# A nanobody against a mixed polar and nonpolar surface

A surface that mixes leucines with acidic and basic side chains poses a double problem: a binder must cover the hydrocarbon without stranding the nearby charges away from water. The target here, the putative uridine kinase C227.14 of Schizosaccharomyces pombe, presented such a surface.

Target sequence: MALQVDAPDVSSYDELYNRAVELLKHQQRVLIGLAGGPGSGKSTLCAILAKAWNERFGSEIVKIIPMDGFHYSLEELDRFDNPEKARALRGAEWTFDADLFYSLVRLMKKITDRELYAPSFDHAIGDPVVDDICVEPKNRILIFEGNYLLLNKPPWSDACKLYDIKAYLPVEHSVARARVAHRHLVSGLCATEEEAIERTDRNDMINLTFVEKNMVTPDIVLQQLRLKTVKTSSL

Starting nanobody: QWQLVESGGGLVQAGGSLRLSCTASGFTFSRYYMGWYRQTAGNEREWVAFITWGGKTTYADSVKGRFTISRDNAKNTVYLQMNSLKPEDTAVYYCAKIRYETGGFDYWGQGTPVTVSS

A model of the two together, with the target as the first chain:
Amino acid sequence: MALQVDAPDVSSYDELYNRAVELLKHQQRVLIGLAGGPGSGKSTLCAILAKAWNERFGSEIVKIIPMDGFHYSLEELDRFDNPEKARALRGAEWTFDADLFYSLVRLMKKITDRELYAPSFDHAIGDPVVDDICVEPKNRILIFEGNYLLLNKPPWSDACKLYDIKAYLPVEHSVARARVAHRHLVSGLCATEEEAIERTDRNDMINLTFVEKNMVTPDIVLQQLRLKTVKTSSL
Amino acid sequence: QWQLVESGGGLVQAGGSLRLSCTASGFTFSRYYMGWYRQTAGNEREWVAFITWGGKTTYADSVKGRFTISRDNAKNTVYLQMNSLKPEDTAVYYCAKIRYETGGFDYWGQGTPVTVSS
Repeated sequence: MALQVDAPDVSSYDELYNRAVELLKHQQRVLIGLAGGPGSGKSTLCAILAKAWNERFGSEIVKIIPMDGFHYSLEELDRFDNPEKARALRGAEWTFDADLFYSLVRLMKKITDRELYAPSFDHAIGDPVVDDICVEPKNRILIFEGNYLLLNKPPWSDACKLYDIKAYLPVEHSVARARVAHRHLVSGLCATEEEAIERTDRNDMINLTFVEKNMVTPDIVLQQLRLKTVKTSSL
Repeated sequence: QWQLVESGGGLVQAGGSLRLSCTASGFTFSRYYMGWYRQTAGNEREWVAFITWGGKTTYADSVKGRFTISRDNAKNTVYLQMNSLKPEDTAVYYCAKIRYETGGFDYWGQGTPVTVSS
């Protein structure tokens, strides 16, 4: 008796895959800037796409570079004019090192024949980890993902000139709000549902609205990930 | 107001060693990749090595195993230790802050000439 399970329906993203593969016929590396606000599910989507595309291609052609590695460290935020405000509003655009991000996008577009490194973010430490992500020549498709990748403000807008494909994952505000508030509870950032919702409204939903009002036009608007029922033969 | 000053070049016999230094001012040294490039007469500058802000190193195949790049962030200085030198290593050596436009001369110093005699 075959089992039926729900699995991610990645076929909705075939247009993005096909554009990237077509570009690979003419260039060594393809850069995708994939933006979405807080609660959009962009990190989960990128992980699922990278797995599916790497399996389809037969090698680790896709590498994901999350924008969270480019947060200013807590030590750096403590040197801001108002450190209490900077820590309280961490996640806002100005709490990221946009110049460093832009420098690295430029480097990875130009240098394709050797190992390069990007920072990651360690949620247990609550801070960036330098040189934690290794980008190798075989990683011919780089997906940069984050809130502000398509922001129409320098240097974010300068990085947009370097992405081969600009993709955006929209989310309905009620869905984003629920997801982010739940995440604040589960992570222990907030003790109660009321506190989590209040923090979400005061911080994350403001950041979502800021992105929506201030972004460049994407090349592709992505759909939210859907599930489909598939039969599993055997494992 | 960015400045890069290379030093340590000279004449050396094949098989010998030199240590190049590059002192930087006018930017936040520790936040940038730094690199060494070299140029022979009539050719474009070629990449030799670079070092990330976290200390990861990468080398051109022609120098791998013989050259070592390092940095001292407290002194705003990057080094290139060159061992087992060959006549092919003869060039003017430049340090640079890594940029998209590395073929340009933004933040290049005067260079330090290295001559390796056979």

All structures and binding outcomes were computational estimates, and none was measured. Numbering is sequential along each chain, with no antibody scheme, and every replacement belongs to the nanobody. The starting design could not be placed on the target with confidence.

## K56Y+G104S

K56Y+G104S was classed by prediction as affinity-neutral relative to the start. An aromatic ring replaced a positive charge in the binding loop CDR2, and CDR3 gained a hydroxyl, but no reliable binding mode emerged.

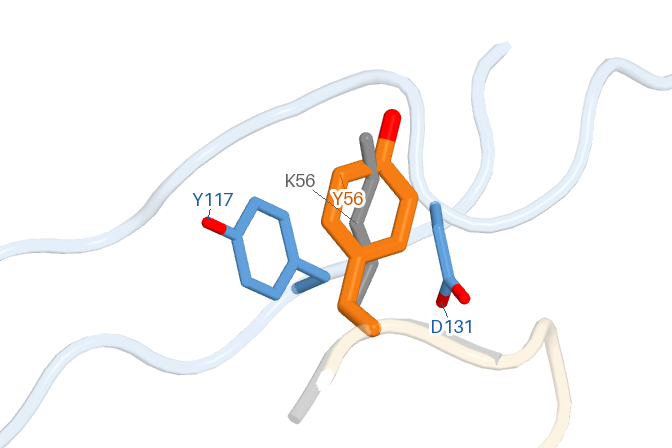
K56Y is shown with target Y117 and D131, with the old side chain gray, the new one orange and target residues blue. The close-ups each come from a single predicted structure, whose polar contacts are dashed; the text follows the consensus of the predictions, so the two can differ.

## K97T+G104S

In silico, K97T+G104S bound as poorly as the start. Removing a positive charge at the base of CDR3, alongside the new serine, left the nanobody's placement uncertain.

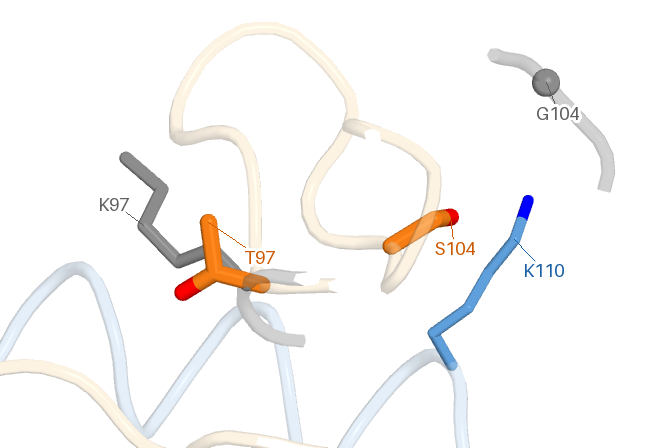
K97T+G104S is shown with target K110.

## G103L+G104S

G103L+G104S was expected to leave binding unchanged. Replacing both glycines should have restricted CDR3, but no trustworthy contacts appeared, and the starting design was retained.

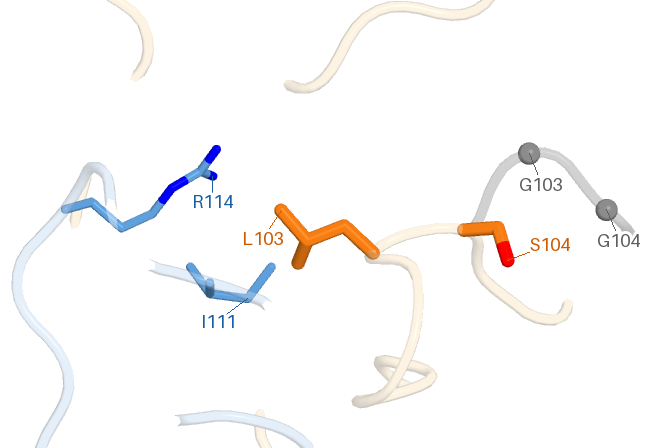
G103L+G104S is shown with target I111 and R114.

## Y100W+G104S

With Y100W+G104S in place, predicted binding stayed at the same poor level. The larger aromatic ring in CDR3 brought no defined interface, and the variant was set aside.

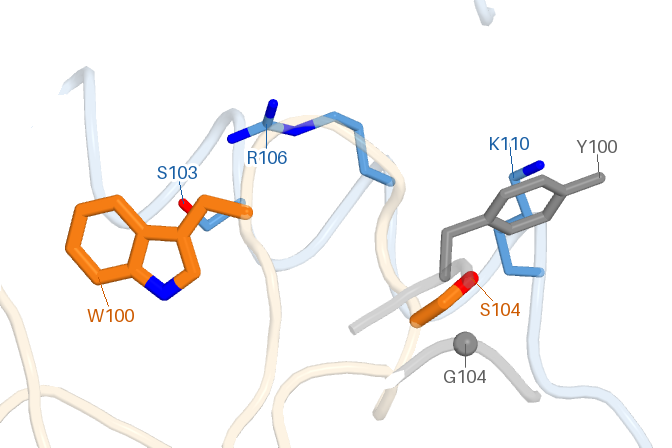
Y100W+G104S is shown with target S103, R106 and K110.

## R99V+G104S

R99V+G104S was computed to be affinity-neutral, yet it became the best design so far. A short, branched hydrocarbon replaced a long cation in CDR3. Placement remained uncertain, so no contact explained why both replacements were carried forward.

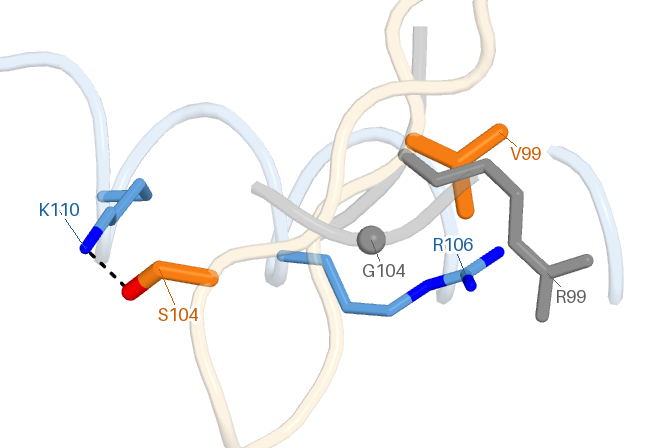
R99V+G104S is shown with target R106 and K110.

## T52S+V99R

The modelled affinity of T52S+V99R was on par with the best design so far. Trimming a methyl group from CDR2 and restoring the arginine gave another ill-defined complex, and neither replacement was kept.

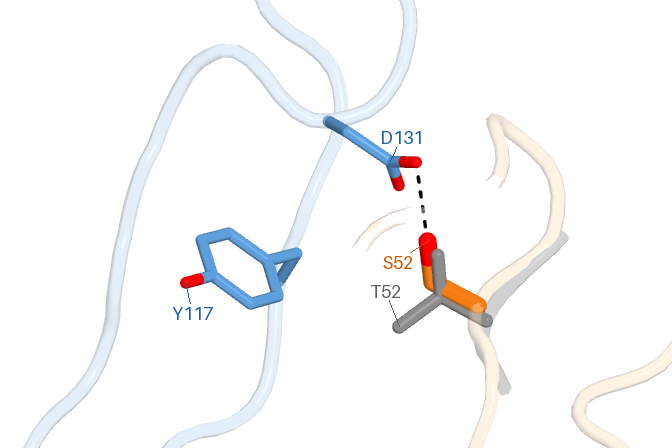
T52S is shown with target Y117 and D131.

## V99R+G103S

V99R+G103S was expected to leave the complex just as weak. Pairing the arginine with another CDR3 serine produced no credible orientation, so the nanobody kept V99 and G103.

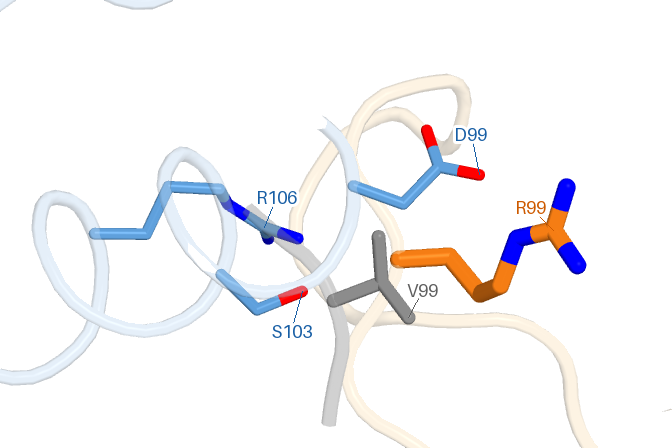
V99R is shown with target D99, S103 and R106.

## V99P

With V99P in place, predicted binding rose sharply, making this the best design so far. The valine design had lacked a defined position, whereas the proline rested against R106 and L107 on a target helix.

This lone replacement could be credited with the gain. Valine was also small and nonpolar, so hydrophobicity alone seemed insufficient. Proline's ring restricts the backbone, and it may have held CDR3 in a shape that fitted the helix.

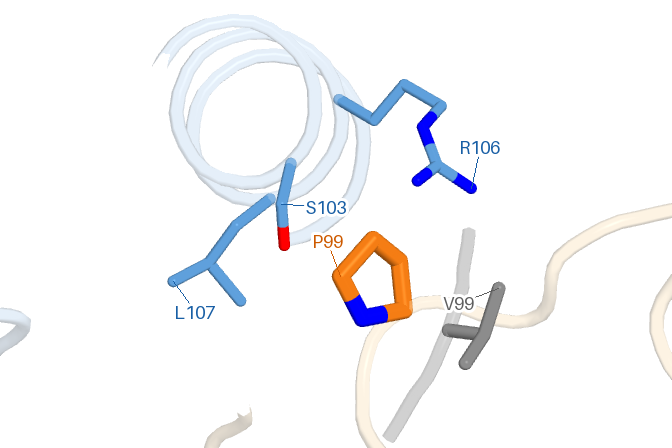
V99P is shown with target S103, R106 and L107.

## I98M+P99R

I98M+P99R was predicted to be strongly affinity-reducing and was dropped. Nanobody I98 had only grazed target S103 and L107, while P99 had lain against target R106 and L107. With flexible side chains at both positions, the defined binding mode disappeared.

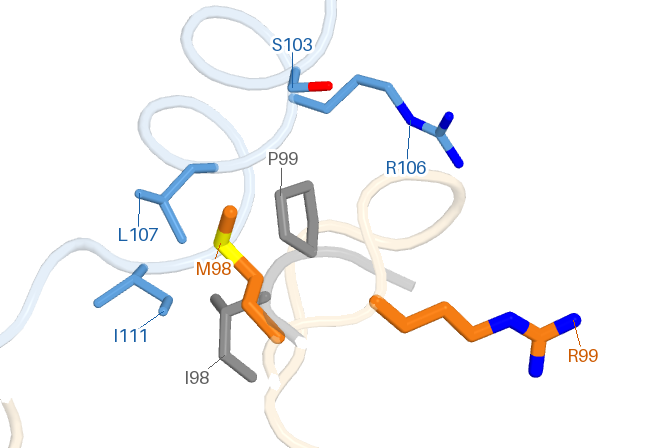
I98M+P99R is shown with target S103, R106, L107 and I111.

## P99R+G103Y

In silico, the affinity of P99R+G103Y declined steeply from the best design so far. Nanobody G103 had made no persistent contact, and a tyrosine there did not make up for losing the proline's packing. Placement again became unreliable.

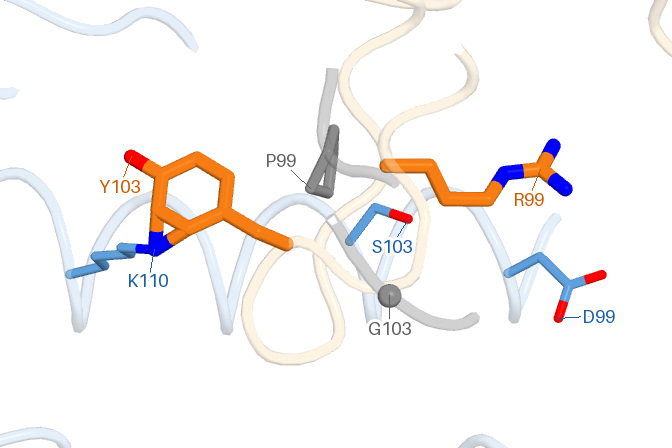
P99R+G103Y is shown with target D99, S103 and K110.

## I98F+P99R

I98F+P99R was expected to weaken the complex greatly. The isoleucine's light contact and the proline's packing gave way to an undefined interface, so both residues were retained. Every variant carrying P99R had fared alike, which implicated that replacement, although it was never made alone. Arginine may have loosened the loop or been repelled by target R106.

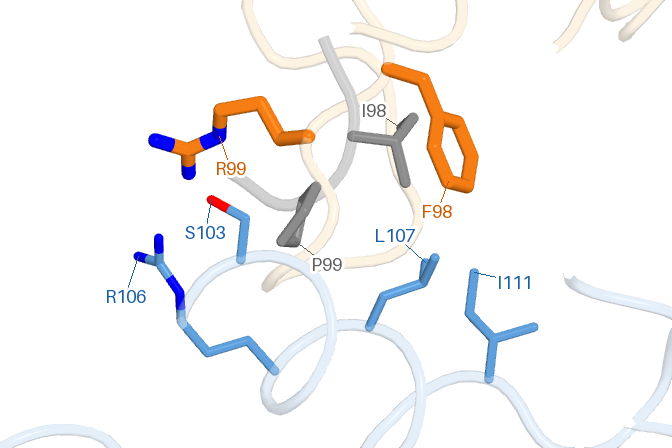
I98F+P99R is shown with target S103, R106, L107 and I111.

## S30R+W53F+T58I+Y100E+E101P

With S30R+W53F+T58I+Y100E+E101P in place, predicted binding rose greatly, and all five were carried forward. In CDR1, S30 had lacked a stable partner, whereas R30 formed salt bridges with target E76 and D97.

In CDR2, F53 preserved the tryptophan's packing against target L100 and L104 but lost target P119. T58 had leaned on target R114 and hydrogen-bonded to the backbone of target E115; I58 instead lay against target E115 and Y117.

In CDR3, Y100 had skimmed target R106 and K110, whereas the backbone of E100 hydrogen-bonded to that lysine. E101P shifted a slight contact from target R106 to K110. Among unchanged residues, nanobody R31 gained contacts with target D99 and S103, and nanobody Y32 a hydrogen bond to target R106. The new charge pairing plausibly helped, but no replacement's share was isolated.

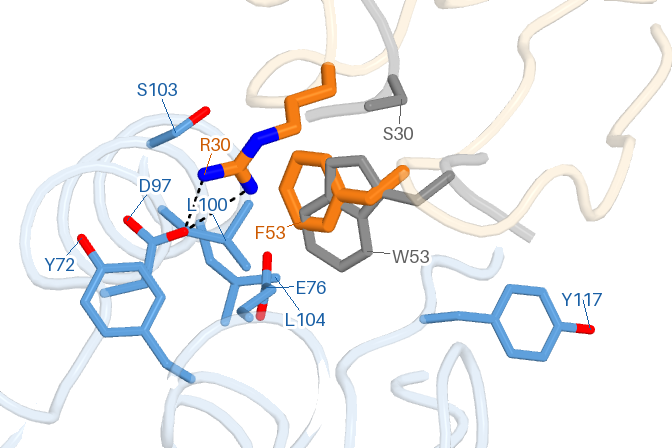
W53F and S30R are shown with target residues including E76, D97, L100 and L104.

## R31N+Y32K+F50Y+G55R+I58N

R31N+Y32K+F50Y+G55R+I58N was computed to be strongly affinity-reducing and was discarded. Nanobody R31 had formed salt bridges with target D97 and D99 and a hydrogen bond to target Y72. The shorter, neutral asparagine reached only target L100 and S103. Y32K lost the hydrogen bond to target R106.

F50Y traded packing against target I111, R114 and L116 for a hydrogen bond to the target's E115 backbone. I58N lost its hold on target E115 and Y117, and R55, like the glycine, merely brushed target D131. CDR3 gained some contacts, but the lost charge pairing and nonpolar burial probably outweighed them.

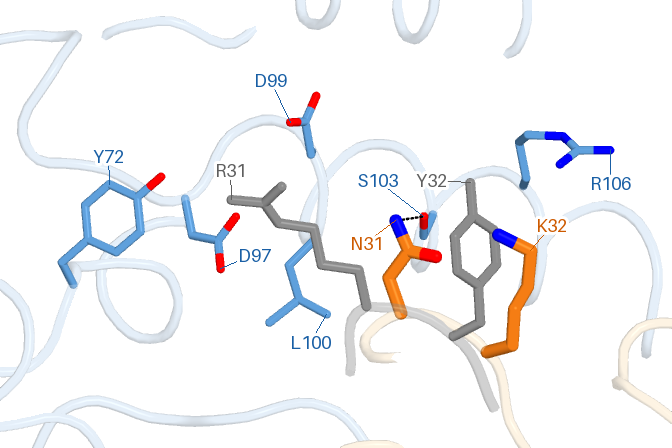
R31N and Y32K are shown with target residues including Y72, D97, D99 and R106.

## R30K+F53L+G54N+K56W+P99M

The modelled affinity of R30K+F53L+G54N+K56W+P99M fell far below the best design so far, and no dependable placement survived. The replacements disturbed R30's salt bridges, F53's contact with the target leucines, K56's packing against target Y117 and D131, and G54's slight contact with target V130 and D131. Losing P99 fitted the earlier pattern, but any of the five could have contributed.

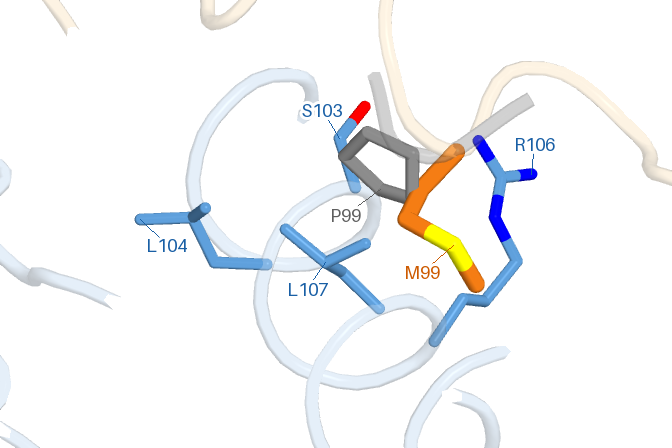
P99M is shown with target S103, L104, R106 and L107.

## K97A+T102S+S104D+F105Y+Y107H

K97A+T102S+S104D+F105Y+Y107H was expected to strengthen the complex and became the best design so far. None of the new residues touched the target consistently. Nanobody K97 had sat near target R106, a like charge, and T102 had grazed target K110; the other three had made no lasting contact.

Removing the lysine and adding an aspartate may have eased repulsion from this basic patch, although neither was tested alone. Nanobody I98 now packed against target L107 and I111, while P99 exchanged contact with target K110 for S103.

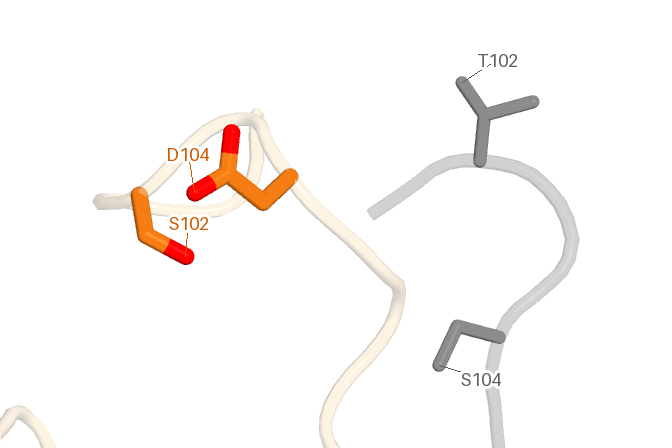
T102S and S104D are shown, with no target residue close enough to be drawn.

## R31N+K56L+I58K

With R31N+K56L+I58K in place, predicted binding fell steeply, and the variant was rejected. The nanobody adopted a different orientation, with residue 31 leaving target D97 and D99 for the region around target L107, L116 and Y117. K56L lost contact with target Y117 and D131, and I58K with target E115 and Y117. Both R31N variants had also replaced I58, so the two positions' effects could not be separated.

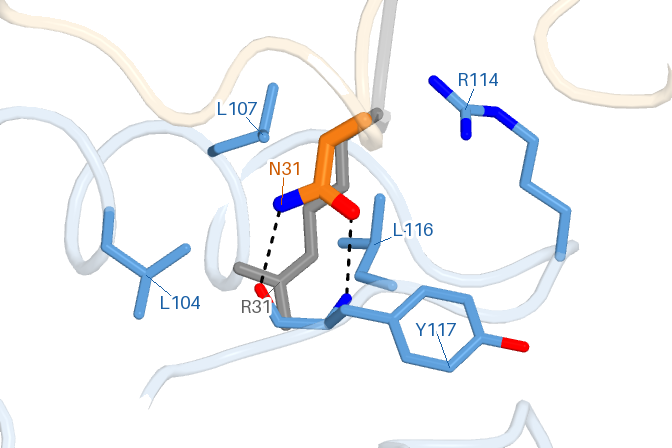
R31N is shown with target L104, L107, R114, L116 and Y117, with the old binder superposed on the new orientation.

## The final design

The overall best carried S30R+W53F+T58I+K97A+R99P+Y100E+E101P+T102S+G104D+F105Y+Y107H. It had a confidently modelled interface and was predicted to bind far better than the start.

Final sequence: QWQLVESGGGLVQAGGSLRLSCTASGFTFRRYYMGWYRQTAGNEREWVAFITFGGKTIYADSVKGRFTISRDNAKNTVYLQMNSLKPEDTAVYYCAAIPEPSGDYDHWGQGTPVTVSS

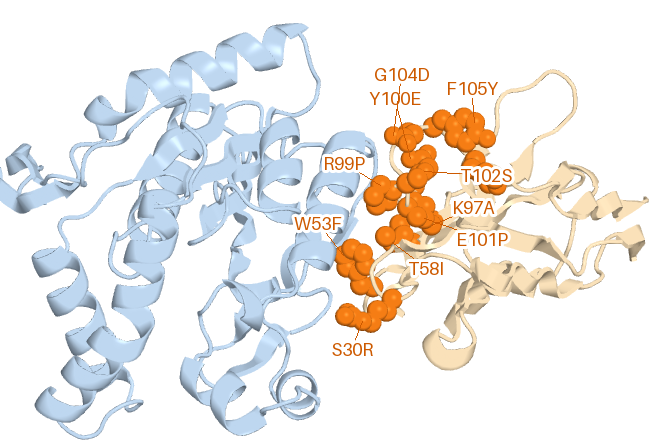
The final complex is shown with the target pale blue, the nanobody pale orange and side chains that differ from the start as orange spheres.

The predictions most clearly favored proline at nanobody position 99, seated against target S103, R106 and L107. The other preferences rested on grouped replacements and modelled contacts. Arginines at nanobody positions 30 and 31 matched the acidic target residues E76, D97 and D99. Near the basic target residues R106 and K110, the favored nanobody had a neutral residue at 97 and a glutamate at 100, which finally formed a salt bridge with that lysine.

Aromatic and aliphatic side chains supplied much of the packing: nanobody F53 covered target L100 and L104, while Y33, F50, I58 and I98 together covered target L107, I111, L116 and Y117. Nanobody W47 lay against target R114, and T52 and K56 hydrogen-bonded to target D131. The predictions disfavored variants that gave up the nanobody's P99, shortened and neutralized its R31, or put polar side chains in place of its I58.